# Nanobody Mutants Against a MaoC-Like Protein

The target was a MaoC-like domain-containing protein from Actinomycetota.

Target sequence: MTTTSTPLTIGQQAPARTYGPLTRTDFVKYQGASGDFHPLHHDELFARDTGFPTVFSVGMLQAGLLVSFVTDWLGLANLRRFKVRFAEKVWPADTLTCAATVADIYEADDGRRIRIEMTCTRQTGEHALVGDAEFLLD

Starting nanobody, numbered sequentially along the chain: EVQLVESGGGLVQAGGSLRLSCAASGSIFNTLMRGWYRQAPGKQRVVVASIQSDGITFYSNSVKGRFTISRDNAKNTVYLQMNSLKPEDTAVYYCWLLDFLSRDYWGQGTQVTVSS

In silico complex, binder last:
């Protein structure tokens, strides 16, 4: 049963979920699945020659983790808007913690909606993603 | 769409200086890095200098100490100050923007020719 009648309140938080530690293999698997073959995500020499200490994660990998996290919480079919800003790079061996908080509950054209604020945060405390999403409540 | 327009190339004698500019237009957010590549005739396009969104800079060994990358965020423009130019610096210089979604954007290139 994916539907719930439990009321949501402003300030309520999803149980945080931790992913990783992420590996270089995880980056390559996502590249294959997504078709994003940019060498910065797998080619150590290219990354170093471009000025990075090593390869780093595909941005949409962690965005995918965050959207899965919030849709597991509030229901994929209820998702109406998902918006993130990419802030920090994600490196090999990083552990990512996804968190979300109800920020607003309001009336919209298609019924009542909930707006959540969400983050994807590296073990260092740095945000990899910061964003918000809107779900249909009714 | 992001568009990049280079300027400042030309002919200069060895030991001289040039300043390249690259103005970016369009929806320029979530930029990971800006930079300059160059391509000499018959060679691969190679990195010259880059500047990350947090200000960290990188220079290839062949240009360290002679070239300086900088940016003006208000104008969405990056610059490459090229001093002590050598004939080996002769190339087409391309400005480059990489966003956090792994999308590369390239300028059309500007010719720099250093005569001996």
């Amino acid at each position: 049963m994916t539907t719930t009648s439990t009321p949501l309140t402003i300030g309520q938080q999803a149980p945080a979920r931790t992913y990783g530690p992420l590996t270089r293999t995880d980056f390559v698997k996502y590249q294959g699945a997504s078709g994003d073959f940019h060498p910065l995500h797998h080619d150590e020499l290219f990354a170093r020659d471009t000025g990075f200490p090593t390869v780093f994660s595909v941005g949409m990998l962690q965005a995918g983790l965050l959207v899965s996290f919030v849709t597991d919480w509030l229901g994929l079919a209820n998702l109406r808007r998902f918006k993130v800003r990419f802030a920090e790079k994600v490196w090999p061996a990083d552990t990512l913690t996804c968190a979300a908080t109800v920020a607003d509950i309001y009336e919209a054209d298609d019924g009542r909606r909930i707006r959540i604020e969400m983050t994807c945060t590296r073990q260092t405390g740095e945000h990899a993603l910061v964003g918000d999403a809107e779900f249909l409540l009714d | 769409e992001v568009q990049l327009v280079e300027s400042g190339g030309g002919l200069v004698q060895a030991g001289g200086s040039l300043r390249l500019s690259c103005a970016a237009s369009g929806s320029i957010f979530n930029t990971l890095m800006r930079g300059w590549y160059r391509q000499a005739p018959g060679k691969q396009r190679v990195v010259v200098a880059s500047i990350q969104s947090d200000g960290i800079t990188f220079y290839s060994n062949s240009v360290k100490g002679r070239f300086t990358i900088s940016r003006d965020n208000a104008k969405n423009t990056v610059y490459l100050q090229m001093n002590s130019l050598k004939p080996e610096d002769t190339a087409v210089y391309y400005c480059w923007l990489l966003d956090f979604l792994s999308r590369d954007y390239w300028g059309q290139g500007t010719q720099v020719t250093v005569s001996s």

Every structure and binding outcome described here was predicted by computation, and none was measured.

## Aromatic patches at target F86 and F52

The first mutant carried F100W in the binder's CDR3 loop, where phenylalanine had rested against target F86 and K89. Predicted binding was much stronger, and this mutant became the current lead. W100 kept both contacts and also reached target A87 and E88, suggesting that its larger ring system covered more of this stretch.

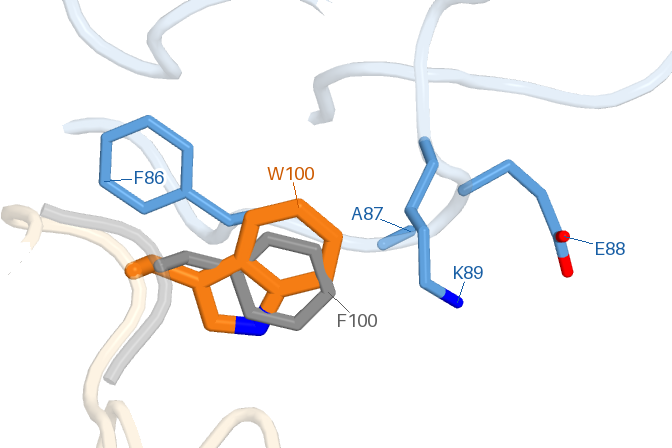
Binder mutation F100W beside target F86, A87, E88 and K89, with the old side chain in gray, the new one in orange and target residues in blue. In every panel, a dashed line is a polar contact in that particular model; some don't hold up in repeat predictions, and the text doesn't count them.

The next mutant paired M33V in CDR1 with I56N in CDR2. Binder M33 had touched target F52, while I56 had no consistent partner. Computed binding went up, and both mutations were carried forward. V33 still lay against F52, and N56 made no stable contact, so the contacts did not explain the gain and neither mutation could be credited alone.

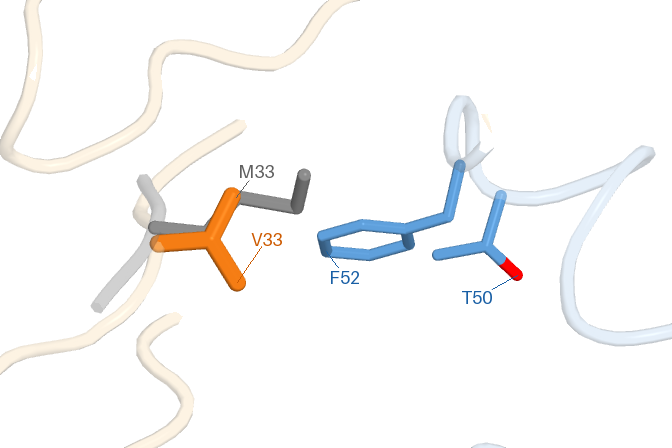
Binder mutation M33V with target T50 and F52.

## The polar site around target H38

S102Q lengthened a CDR3 serine that had formed hydrogen bonds with target D36 and H41 and leaned on H38. The predicted effect was strongly negative. The nanobody could no longer be placed reliably on the target. Glutamine can also form hydrogen bonds, but its amide may have extended too far for this site.

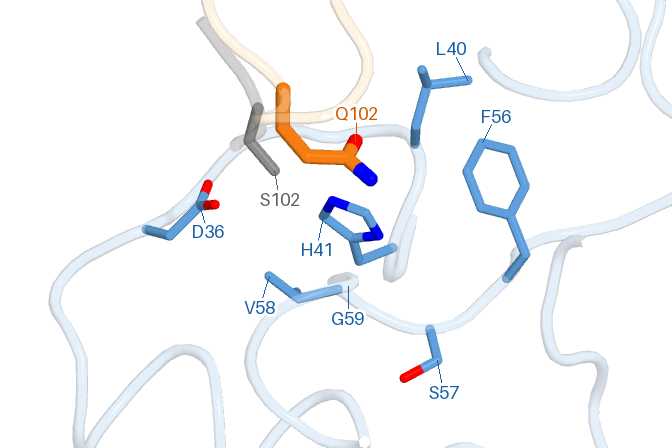
Binder mutation S102Q amid target residues including D36, L40, H41 and V58.

S102Y put an aromatic ring in place of the same serine, beside target D36, H38 and H41. The modelled interaction became far weaker than that of the current lead, with no dependable binding geometry. Tyrosine retained a hydroxyl group, but on a bulky, rigid ring that probably did not fit.

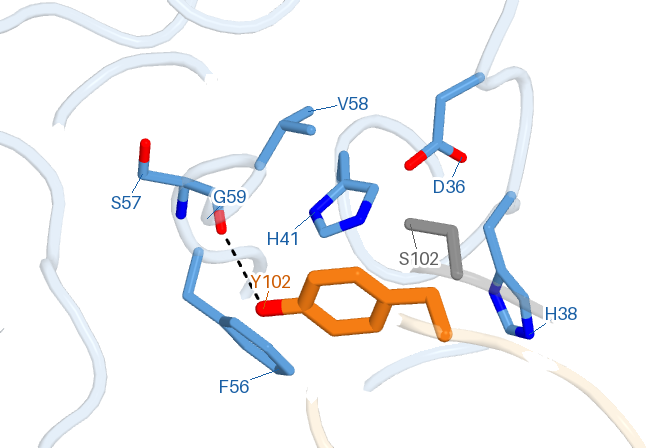
Binder mutation S102Y with target D36, H38, H41 and the segment from F56 to G59.

L98N exchanged a CDR3 leucine that lay against target H38 for a smaller, polar residue. Computed binding went down sharply. N98 had no lasting contact with the target, which suggested that the leucine's nonpolar surface had helped seat the loop against the histidine ring.

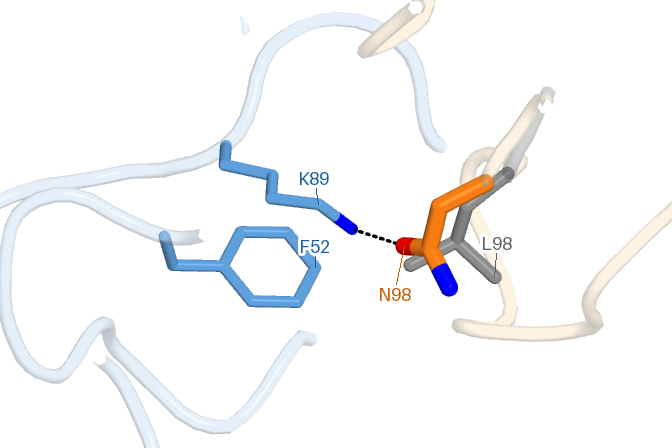
Binder mutation L98N with target F52 and K89, the old binder superimposed on the new pose.

## Target K89 and the surrounding loops

Q52T shortened a CDR2 glutamine that had touched target F52 and formed a hydrogen bond with target K89. This mutation was expected to reduce affinity greatly. Binder T52 still met the phenylalanine but lost the hydrogen bond, probably because threonine was too short to reach the lysine.

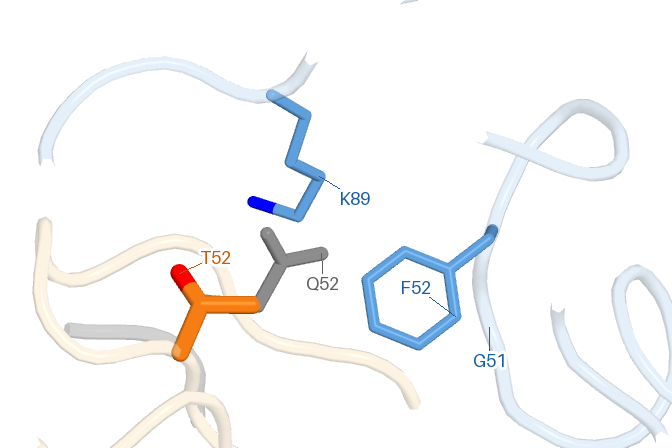
Binder mutation Q52T near target G51, F52 and K89.

W100F restored phenylalanine where the current lead's tryptophan touched target F86, A87 and K89. Predicted binding was weaker, so W100 stayed. F100 held only the F86 contact. Elsewhere, binder F29 gained a contact with target F86, while binder N30 touched target R85 and formed a hydrogen bond with the F86 backbone. These additions apparently did not make up for the smaller ring.

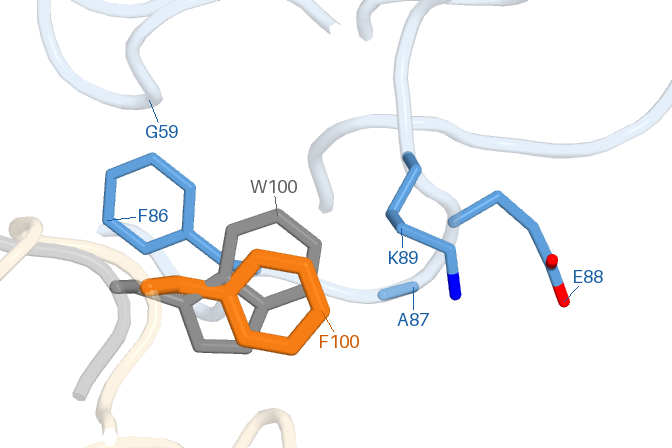
Binder mutation W100F with target G59, F86, A87, E88 and K89.

A double mutant combined L32F and Q52L. Binder L32, in CDR1, had sat against target F56 and K89, while binder Q52 had touched target F52 and bonded to K89. The modelled interaction became much weaker, and no reliable arrangement emerged. Phenylalanine may have crowded its neighbors, and leucine could not accept the lysine's hydrogen bond, but the two effects could not be separated.

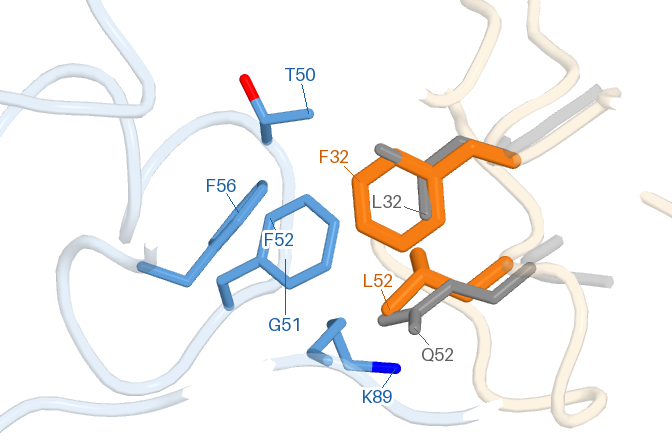
Binder mutations L32F and Q52L with target T50, G51, F52, F56 and K89.

L101S and S102G trimmed adjacent CDR3 residues. The leucine had contacted target M60 and F86, and the serine had engaged D36, H38 and H41. Computed binding dropped steeply, and the nanobody's placement was uncertain. Lost nonpolar surface, lost hydrogen bonds or a more flexible loop could each have contributed.

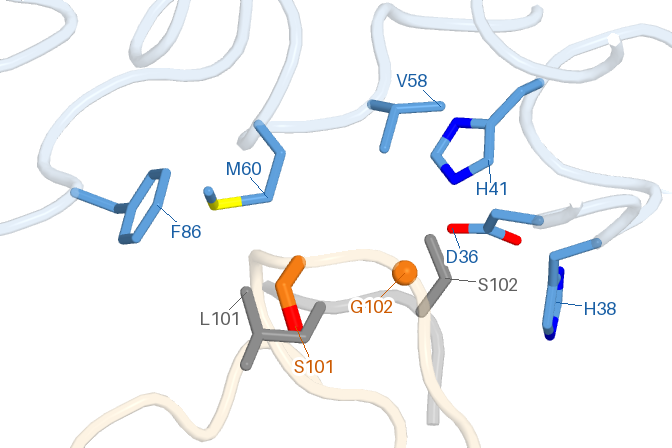
Binder mutations L101S and S102G with target D36, H38, H41, V58, M60 and F86.

L32S placed a small polar residue where the binder's leucine had met target F56 and K89. The predicted effect was large and negative. No trustworthy complex was available to inspect, but serine plausibly offered too little nonpolar surface to the aromatic ring and the lysine's hydrocarbon chain.

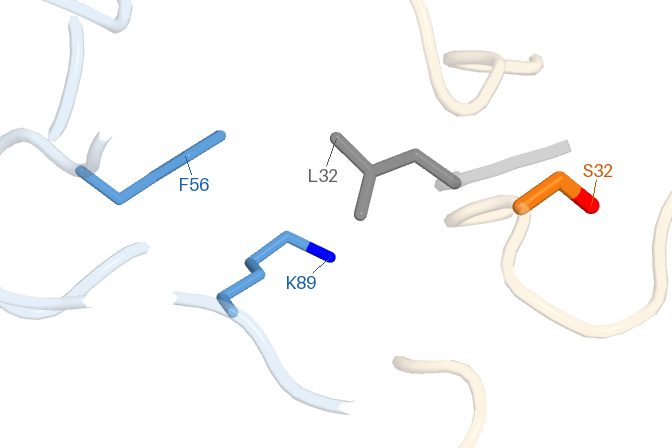
Binder mutation L32S beside target F56 and K89.

## CDR3 against the target histidines

S102D introduced a carboxylate where the binder's serine had bonded to target D36 and H41 and touched H38. The mutation was expected to enhance affinity, and it joined the current lead. D102 touched all three residues and kept the hydrogen bond to H41, although its negative charge lay close to that of D36. Binder S50 gained a hydrogen bond to the backbone of target T50, and binder W100 traded target A87 for G59. A short, polar side chain seemed to suit the histidines, and this fit, perhaps helped by the shifts elsewhere, may have outweighed the repulsion.

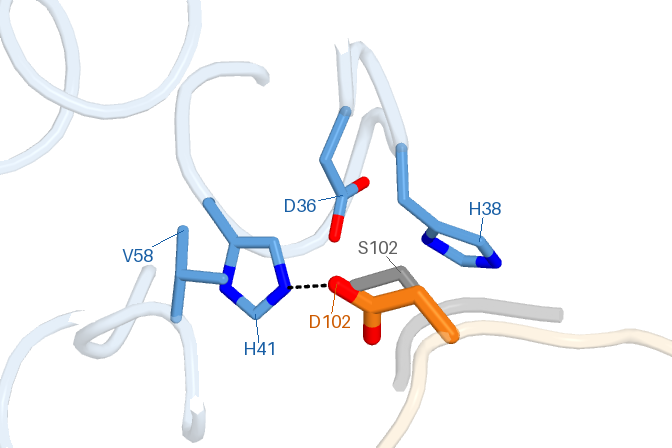
Binder mutation S102D with target D36, H38, H41 and V58.

L98Y replaced the binder leucine resting on target H38 with an aromatic residue. Predicted binding was essentially unchanged, and the current lead kept L98. Y98 touched target H38 and L40, and binder W100 regained A87. However, binder S50 lost its hydrogen bond to target T50, and binder F58 lost contact with target D49. The gains and losses may have cancelled.

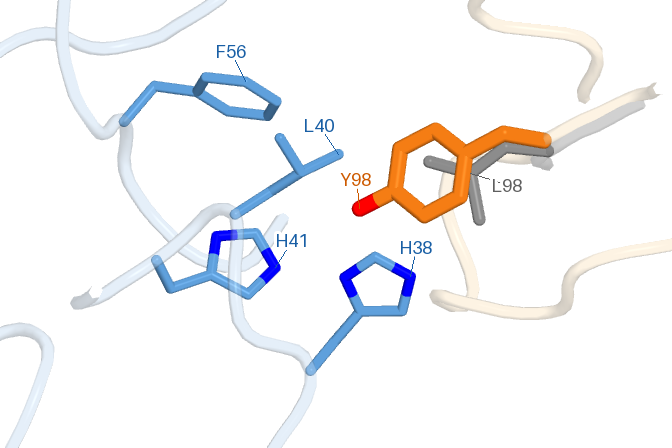
Binder mutation L98Y with target H38, L40, H41 and F56.

D104L removed a CDR3 aspartate that had formed a hydrogen bond with target H38. Computed binding went down. L104 found no regular partner, and the likely cost was the missing hydrogen bond, which a hydrocarbon side chain could not supply.

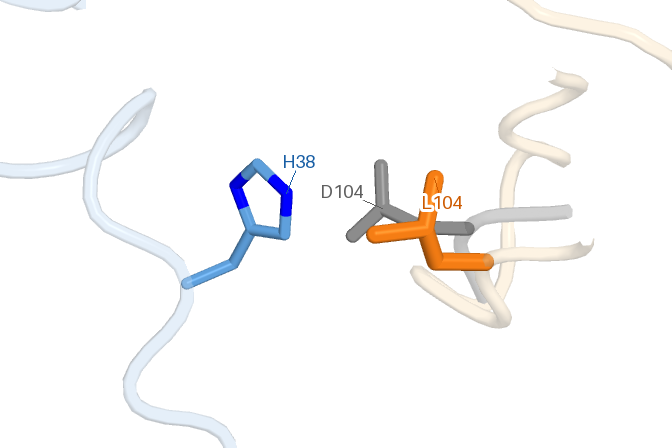
Binder mutation D104L and target H38.

D102G removed the binder side chain that had touched target D36 and H38 and bonded to H41. Predicted binding was far weaker. G102 only grazed D36 and H38, and binder W100 lost its contact with target G59. Together with the glutamine and tyrosine mutants, this implied that the site needed a compact polar side chain and that small size alone was insufficient.

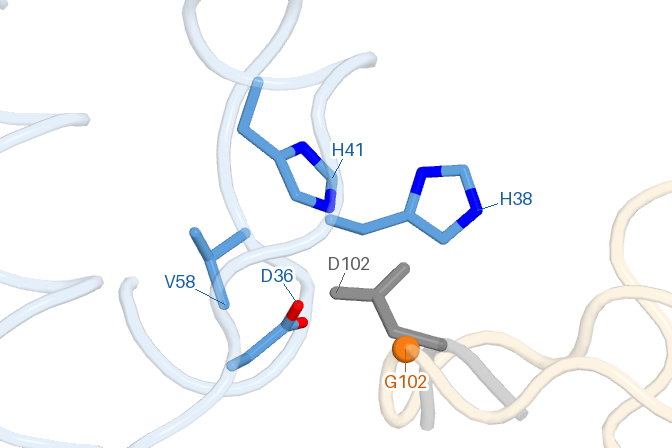
Binder mutation D102G with target D36, H38, H41 and V58.

L98Q put an amide where the binder's leucine met target H38. The modelled interaction weakened. Q98 still touched H38, so the contacts alone did not account for the decline. Since tyrosine was tolerated and both amides were unfavorable, the position appeared to prefer a substantial nonpolar surface.

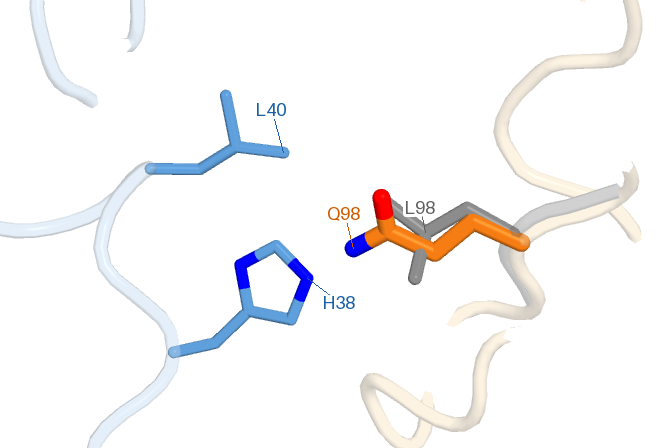
Binder mutation L98Q beside target H38 and L40.

## The surface around the target F86 strand

W100F and L101A together reduced the bulk of CDR3. Binder W100 had contacted target G59, F86 and K89, and binder L101 had rested on M60. The predicted effect was strongly negative. F100 kept F86 and K89 but lost G59, while A101 left M60 and merely brushed target D36. W100F alone had cost less, hinting that L101 also mattered, although that comparison involved an earlier lead.

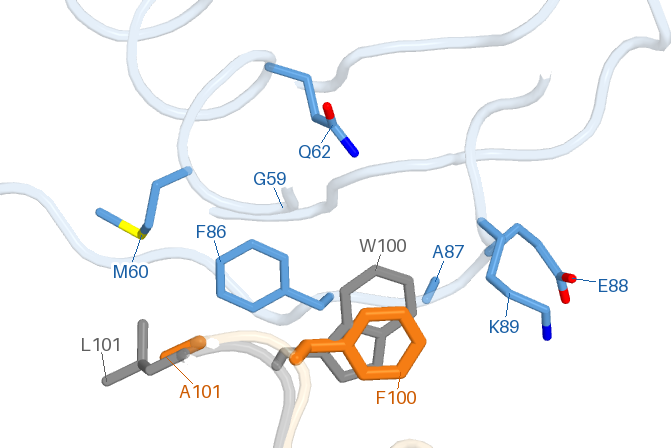
Binder mutations W100F and L101A with target G59, M60, Q62 and the segment from F86 to K89.

F29Y added a hydroxyl group to a CDR1 phenylalanine that had no persistent target contact. Computed binding stayed about level, and the mutation was not retained. Y29 touched target F86 and formed a hydrogen bond with the backbone of V84. That bond may only have repaid the cost of taking its polar groups out of water.

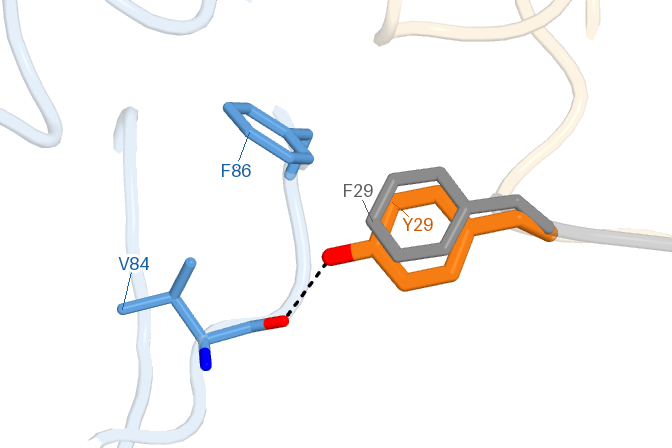
Binder mutation F29Y with target V84 and F86.

## The interface as a whole

The best design carried M33V, I56N, F100W and S102D. Its predicted binding was much stronger than that of the starting nanobody, and its interface was modelled with confidence.

Final sequence: EVQLVESGGGLVQAGGSLRLSCAASGSIFNTLVRGWYRQAPGKQRVVVASIQSDGNTFYSNSVKGRFTISRDNAKNTVYLQMNSLKPEDTAVYYCWLLDWLDRDYWGQGTQVTVSS

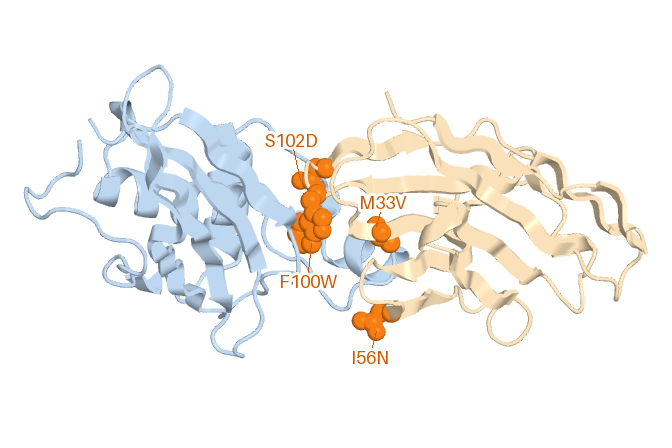
The final complex, with the target in pale blue, the binder in pale orange and side chains that differ from the start as orange spheres.

The predictions favored a CDR3 that combined nonpolar bulk with short polar side chains. Tryptophan was preferred at binder position 100, against target G59, F86 and K89, with L101 alongside on target M60. Around target H38 and H41, the preferred binder residues were leucine or tyrosine at 98, aspartate ahead of serine at 102, and a hydrogen-bonding aspartate at 104.

Outside CDR3, the models favored leucine at binder position 32, against target F52 and F56, and glutamine at 52, long enough to bond with target K89. Binder V33 also touched F52, but was tested only together with N56. Binder N30 engaged target F86, and binder S50, F58 and W96 gathered around target T50, though their preferences went untested.

The changes to avoid, according to the predictions, were amides at binder position 98, glycine or long or bulky side chains at 102, serine at 32, smaller side chains at 100 and probably 101, and the loss of the hydrogen bonds made by positions 52 and 104.